# Reshaping a minibinder against ModB

The target is the NAD--protein ADP-ribosyltransferase ModB from Tequatrovirus.

Target sequence: MKLFIGSRQLNKIVKKHLTKSPYQLYRGISKSTKELIKDLQVGEVFSTNRVDSFTTSLHTACGFSYVEYFTEIIFRLKTDKAFNYSDHISDIILSSPNTEFKYTYEDTDGLDSERTDNLMMIVREQEWMIPIGKYRITSISKEKLHDSFGTFKVYDIEVVE

Starting minibinder: PPDFDDDSLDAISSLAEELEKAKTPEEITELYRDFVRRMPSSPSSFHVARIFLLLADEKMREMS

Predicted starting complex, target first:
């Protein structure tokens, strides 16, 4: 219940700021998402029922898939409707008056270095968000994709209207 | 970003409810500061803080 309320508010913001991404988007999928799609084939439709985060960096997605989730599966997506979250949140942090938003990263416990690290991390993640909805699997890779983290199975997906 | 654990999801939902009740930008700023002050220092906590910052900024812009 409470999670659902927060997800609706985030989804509202995401839908308000949709733009065409000029990039391929990637996501290292979680174990729960792997379970959701494990028996699905090309042409089939699924939903995570949440706002999903993607990145323009294949390497970052591979890192999440290998290190964080240990699923070794990547979603690859091209879409005309995504929210450039990294750009938006960076603008909020950098353009806000020092007292409202930047202040929370200037904690008296020496968190200035954490703020710098978090800002760099945000920029590096190049995160784009997809509003709550459905995806269709358009292909499943026959040959695994190679990255320095390892080898990965790739699902090409598209947003279903 | 990594999946949120149950405690983080509860925190987001509770703060989202408090954001809906806020009537002034100052109340929103205090909610954000209180959240950041009490969250543990971890990668998932920073992701939650960024989402809450996004929600707080949107609410504040609606007031202006």
């Amino acid at each position: 219940m409470k999670l659902f309320i927060g997800s609706r508010q985030l989804n509202k913001i995401v839908k308000k700021h949709l733009t065409k991404s000029p990039y391929q988007l990637y996501r290292g999928i979680s174990k729960s998402t792997k379970e959701l799609i494990k028996d699905l084939q090309v042409g089939e439709v699924f939903s995570t029922n949440r706002v999903d985060s993607f990145t323009t960096s294949l390497h970052t997605a591979c890192g999440f898939s290998y290190v964080e989730y240990f699923t070794e599966i990547i979603f690859r997506l091209k879409t005309d409707k995504a929210f450039n979250y990294s750009d938006h949140i960076s603008d909020i942090i950098l353009s806000s008056p020092n007292t409202e938003f930047k202040y929370t990263y200037e904690d008296t416990d020496g968190l200035d270095s954490e703020r710098t690290d978090n800002l760099m991390m945000i920029v590096r993640e190049q995160e784009w968000m997809i509003p709550i909805g459905k995806y269709r699997i358009t292909s499943i890779s026959k040959e695994k994709l190679h990255d320095s983290f390892g080898t990965f199975k790739v699902y090409d997906i598209e947003v279903v209207e | 970003p990594p999946d949120f654990d149950d405690d983080s999801l509860d925190a987001i939902s509770s703060l989202a409810e408090e954001l809906e009740k806020a009537k002034t930008p100052e109340e929103i700023t205090e909610l954000y500061r209180d959240f950041v002050r009490r969250m543990p220092s971890s990668p998932s906590s920073f992701h939650v803080a960024r989402i809450f910052l996004l929600l707080a900024d949107e609410k504040m812009r609606e007031m202006s």

All structures and binding outcomes here are computed predictions, not laboratory measurements.

## The N-terminal loop and the helix contacts

The first variant makes the replacements D3E and L9V in the starting binder, our initial reference. Loop residue D3 forms a salt bridge with target R27 and hydrogen bonds with target S30 and Y69, while L9, in helix 1, touches target L3. Predicted binding is essentially unchanged, so the reference stays. E3 adds hydrogen bonds to target S32 and T33, and V9 meets target F4, but binder S13 loses target K2. These changes may cancel.

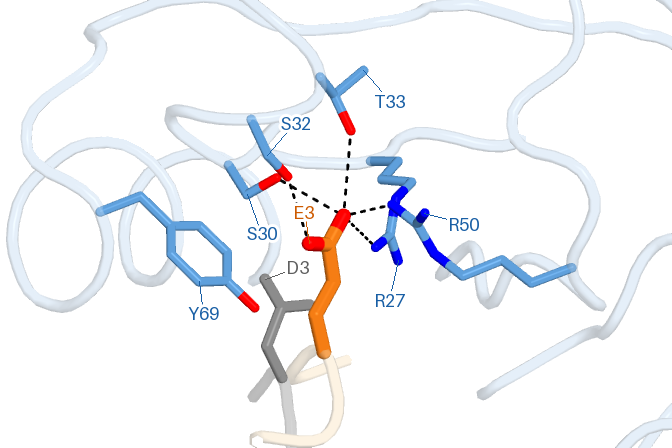
D3E near target R27, S30, T33 and Y69, with the old side chain gray, the new one orange and target residues blue. The close-ups each come from a single predicted structure, whose polar contacts are dashed; only those that persist from model to model count as bonds in the text.

Next come R33I, in helix 2, and L55A, in helix 3. R33 grazes target E100 and T104, and L55 rests against target Q9. Predicted binding is weaker. The binder shifts, I33 finds no lasting contact, and A55 only brushes target I13. Alanine may be too small to replace leucine's packing, though either replacement could be responsible.

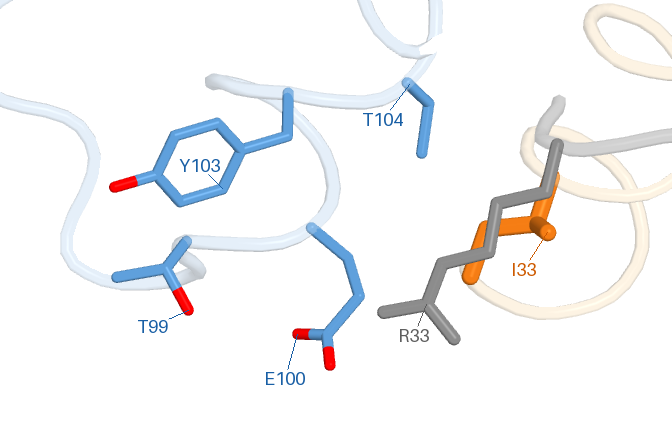
R33I beside target T99, E100, Y103 and T104.

P1M and P2I alter the binder's tip, where P1 touches target S53 and E127, and P2 touches target F64. The predicted effect is neutral, and neither is kept. M1 makes a backbone hydrogen bond with target S53 and reaches target T55, T60 and F64, while I2 makes only glancing contacts. The first position seems to take over work from the second.

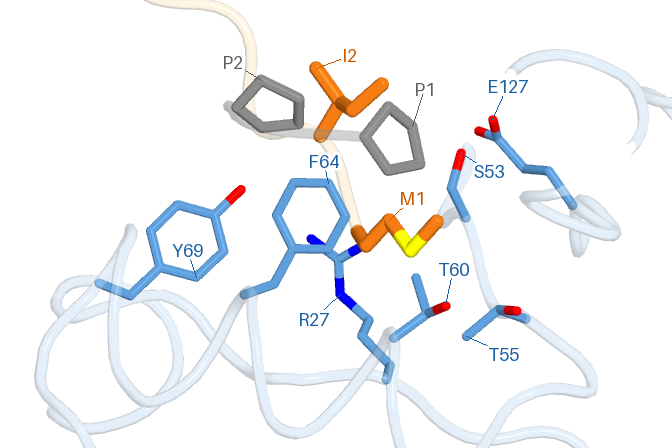
P1M and P2I near target S53, T55, F64 and E127, with the old binder laid onto the new pose.

V36Q replaces a helix 2 valine that skims target T104, and E58I replaces a helix 3 glutamate that lies against target I13 and pairs with target K16. This variant is predicted to bind more weakly. It cannot be placed reliably, so its contacts are unknown. Isoleucine cannot form the salt bridge, which is one plausible cost.

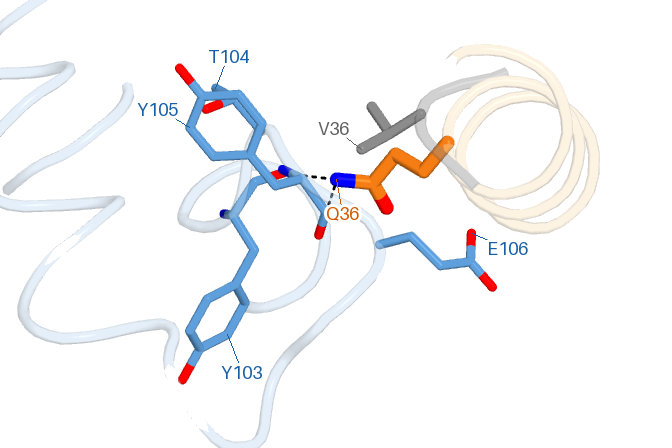
V36Q alongside target Y103, T104, Y105 and E106.

A broader variant combines Y32N, V36Y, I51W and L54T. In helix 2, Y32 touches target F101 and T104, and V36 skims the latter. In helix 3, I51 and L54 share target Y85, with L54 also reaching target I13 and F83. The result is a predicted loss. There is no dependable pose to inspect, but small polar residues at 32 and 54 may give up hydrophobic packing, and the added rings may crowd the interface.

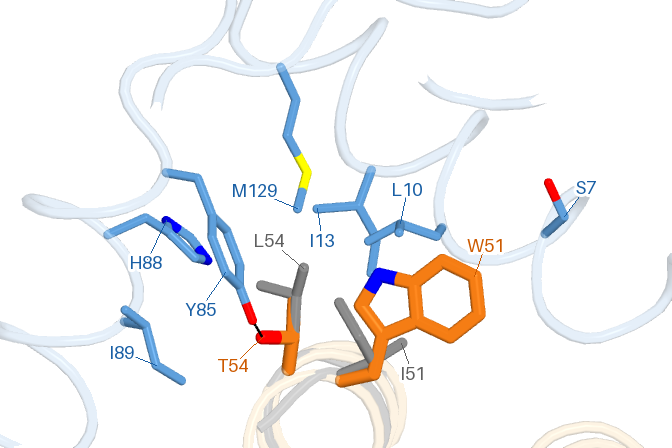
L54T and I51W among target L10, I13, Y85, H88 and I89.

D3E now returns alongside M60V. D3 bonds to target R27, S30 and Y69, and M60, in helix 3, leans on target F101. Predicted binding is stronger, and this variant becomes the reference. E3 keeps those partners and adds a salt bridge to target R50 and a hydrogen bond to target T33, while V60 still touches target F101. Glutamate's extra reach plausibly suits this basic, polar patch. However, D3E was neutral when paired with L9V, so it cannot take sole credit.

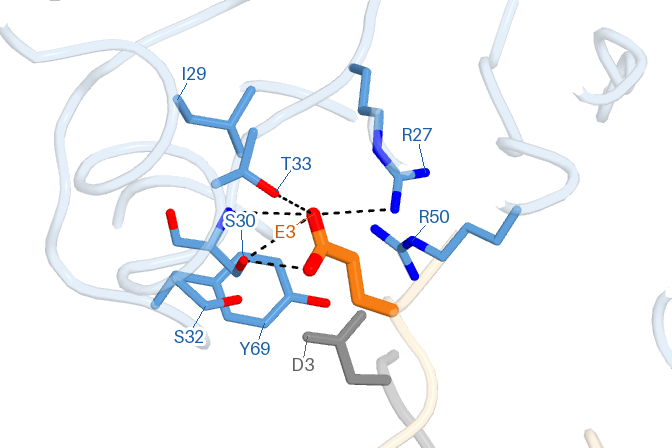
D3E with target R27, S30, T33, R50 and Y69.

## The hydrophobic faces of helices 2 and 3

Y32S and V36Y move a tyrosine one turn along helix 2. In the current reference, Y32 lies against target E100 and F101, and V36 against target T104. The predicted loss is large. Y36 picks up target E100 and F101, but S32 has no stable partner, and some contacts of the N-terminal loop disappear. A ring at 36 apparently cannot stand in for one at 32.

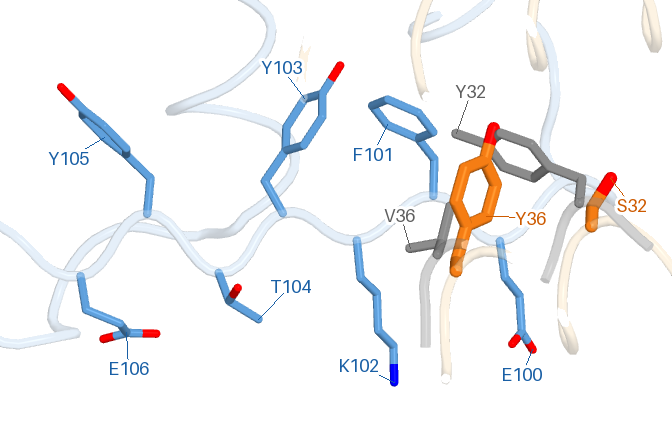
V36Y and Y32S near target E100, F101 and T104.

D10K reverses the charge of a helix 1 residue that brushes target K2, while L55M replaces a leucine touching target Q9 and L10. The pair is expected to help, and both enter the reference. M55 lies against target Q9 and I13, K10 has no persistent contact, and binder L9 gains target M1. Flexible methionine may fit this surface better, although an indirect effect of the charge change is also possible.

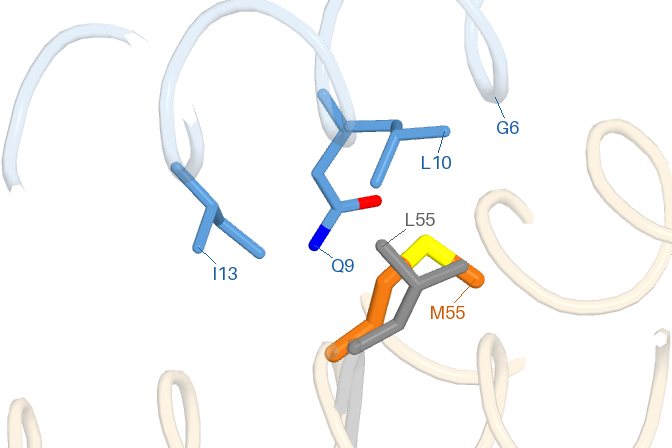
L55M beside target G6, Q9, L10 and I13.

Another variant carries P1H, M39E, L54V and A56L. P1 touches target S53 and E127, and loop residue M39 touches target Y105. L54 sits among target I13, F83 and Y85, with A56 against target F101. Predicted binding is much weaker. H1 hydrogen-bonds to target E127, but E39 and L56 hold no steady contacts, and V54 trades target F83 for H88 and I89. Lost packing against several aromatic rings is a likely contributor.

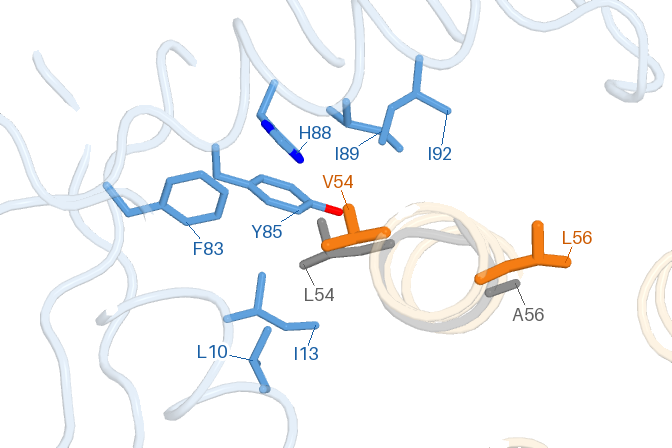
L54V and A56L with target I13, F83, Y85, H88 and I89.

L53Y and V60L enlarge two helix 3 side chains. L53 nestles among target I89, I92, I93 and F101, and V60 touches the same phenylalanine. The predicted effect is strongly negative. Y53 loses target I89, and binder A56, D57 and L60 all lose their hold on target F101. This hydrophobic patch may have little room for extra bulk.

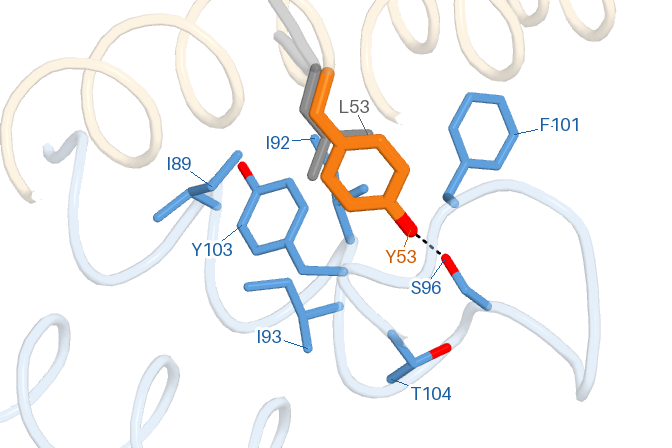
L53Y among target I89, I92, I93 and F101.

## The polar patch around binder position 3

E3G is paired with R33K. E3 forms salt bridges with target R27 and R50 and hydrogen bonds with target S30 and T33, while R33 now pairs with target E100. The combination is expected to hurt. K33 preserves its salt bridge, whereas G3 retains only the backbone hydrogen bond to target Y69. The missing carboxylate is therefore the likelier cause.

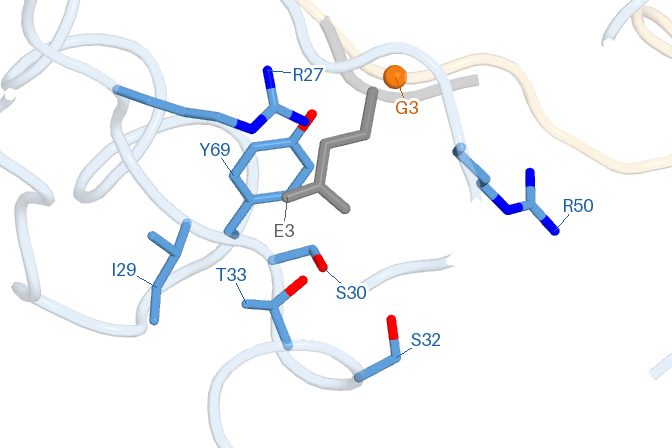
E3G near target R27, S30, T33, R50 and Y69.

E3T changes that same glutamate, together with E17W in helix 1, where E17 touches target I5. This variant is predicted to bind more weakly than the reference. W17 keeps that contact, and T3 hydrogen-bonds to target R27, but the salt bridges at position 3 vanish, as does the one between binder R33 and target E100. A short, neutral side chain seems a poor substitute for an acid beside these arginines.

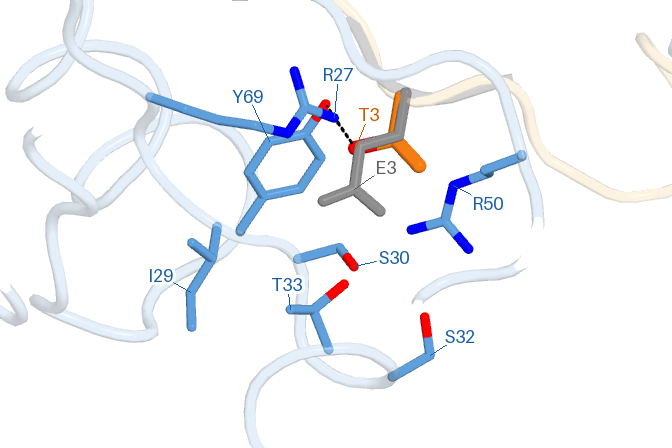
E3T beside target R27, S30, T33, R50 and Y69.

## The binder's tip and the helical surface

P1E, L53A, D57E and E58D arrive together. P1 touches target S53 and E127, and L53 sits among target I89, I92, I93 and F101. D57 meets target I92 and F101, and E58 meets target I13 and K16. A large predicted loss follows. No trustworthy pose emerges, so contacts cannot explain it. Alanine could leave a hydrophobic gap, and the shorter D58 could fall short of its lysine partner.

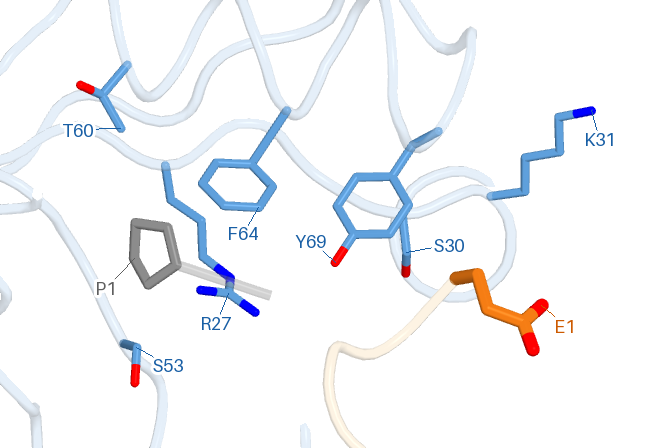
P1E near target R27, S53, F64 and Y69, with the variant laid onto the earlier design's pose.

P1M, L9M, T29I and V36L span the tip and the first two helices. P1 touches target S53 and E127, L9 target M1, T29 target E100, and V36 target Y105. The variant is predicted to bind more tightly and becomes the reference. Binder M1 lies against target Y85 and E127, M9 against target F4 and S7, and I29 against target E100 and F101. Binder S41 and the backbone of L36 hydrogen-bond to target R115. Broader nonpolar packing and these new bonds probably contribute, but no replacement is tested alone.

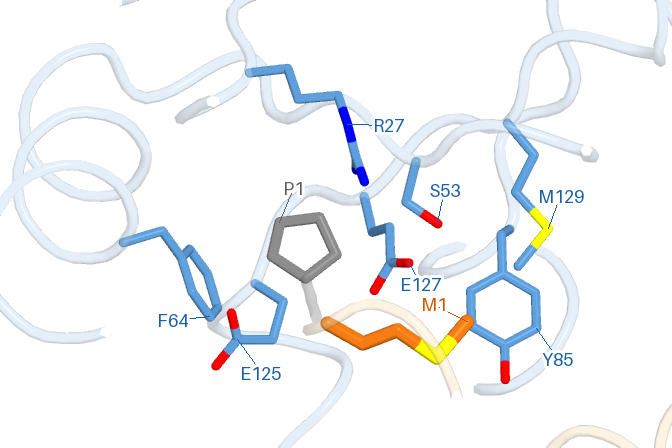
P1M with target S53, F64, Y85 and E127.

## Helix 3 and the target surface around L119

The next variant combines M9L, E17R, R50Y and E58F. M9 touches target F4 and S7, E17 touches target I5, and E58 engages target I13, K16 and H17. Binder R50 hydrogen-bonds to the backbone of target N118 and L119 and lies along target L119 and I122. Predicted binding is far weaker. The pose is too uncertain to read, but aromatic rings are unlikely to reproduce the polar bonds of R50 and E58.

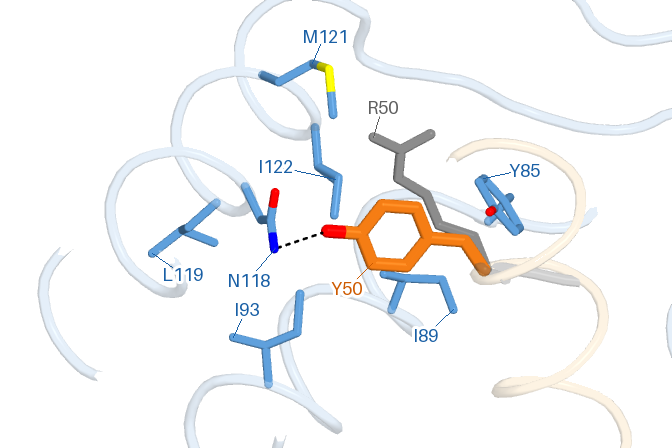
R50Y near target Y85, N118, L119 and I122.

F46D and R50F change that same arginine and its helix 3 neighbor F46, which rests on target R115, N118 and L119. The pair is expected to hurt substantially. D46 finds no stable partner, even with target R115 nearby, and binder M39 and S41 lose their hydrogen bonds to that residue. F50 touches target I93, N118 and I122, but its ring cannot donate hydrogen bonds as arginine does. This surface seems to favor packing at 46 and a donor at 50.

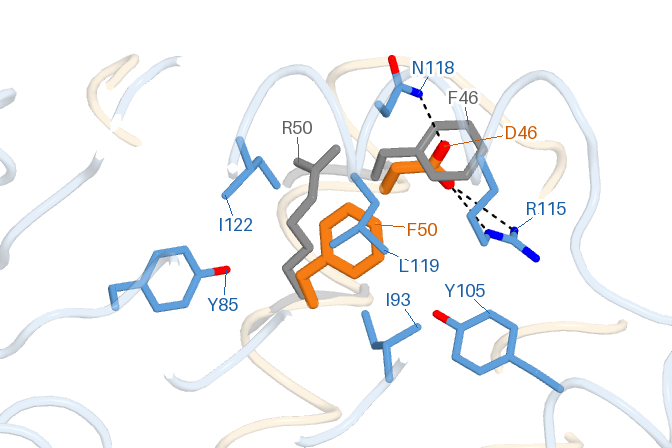
R50F and F46D among target I93, R115, N118, L119 and I122.

## The whole interface

The best design carries P1M, D3E, L9M, D10K, T29I, V36L, L55M and M60V. It is predicted to bind far more tightly than the start, and its interface is modelled with confidence.

Final sequence: MPEFDDDSMKAISSLAEELEKAKTPEEIIELYRDFLRRMPSSPSSFHVARIFLLMADEKVREMS

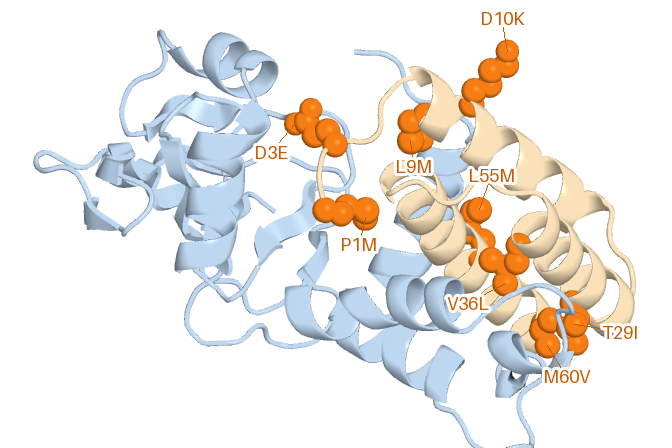
The final complex, with the target pale blue, the binder pale orange and side chains that differ from the start as orange spheres.

Because every variant combines replacements, preferences at single positions remain inferences. Helix 3 carries much of the modelled interface. The predictions favor phenylalanine at 46, leucines at 53 and 54 against the target's isoleucines and aromatic rings, methionine at 55, and compact residues at 56 and 60 beside target F101. On helix 2, they favor tyrosine at 32, flanked by aliphatic residues at 29 and 36. Methionines at 1 and 9 fit as part of a favorable combination.

Around this packing, the predictions favor glutamate at 3 for the patch around target R27 and S30, arginine at 50 for the backbone of target N118 and L119, and glutamate at 58 for target K16 and H17. They disfavor removing those charges, shrinking the side chains at 32, 46, 53 or 54, and adding helix 3 bulk against target F101.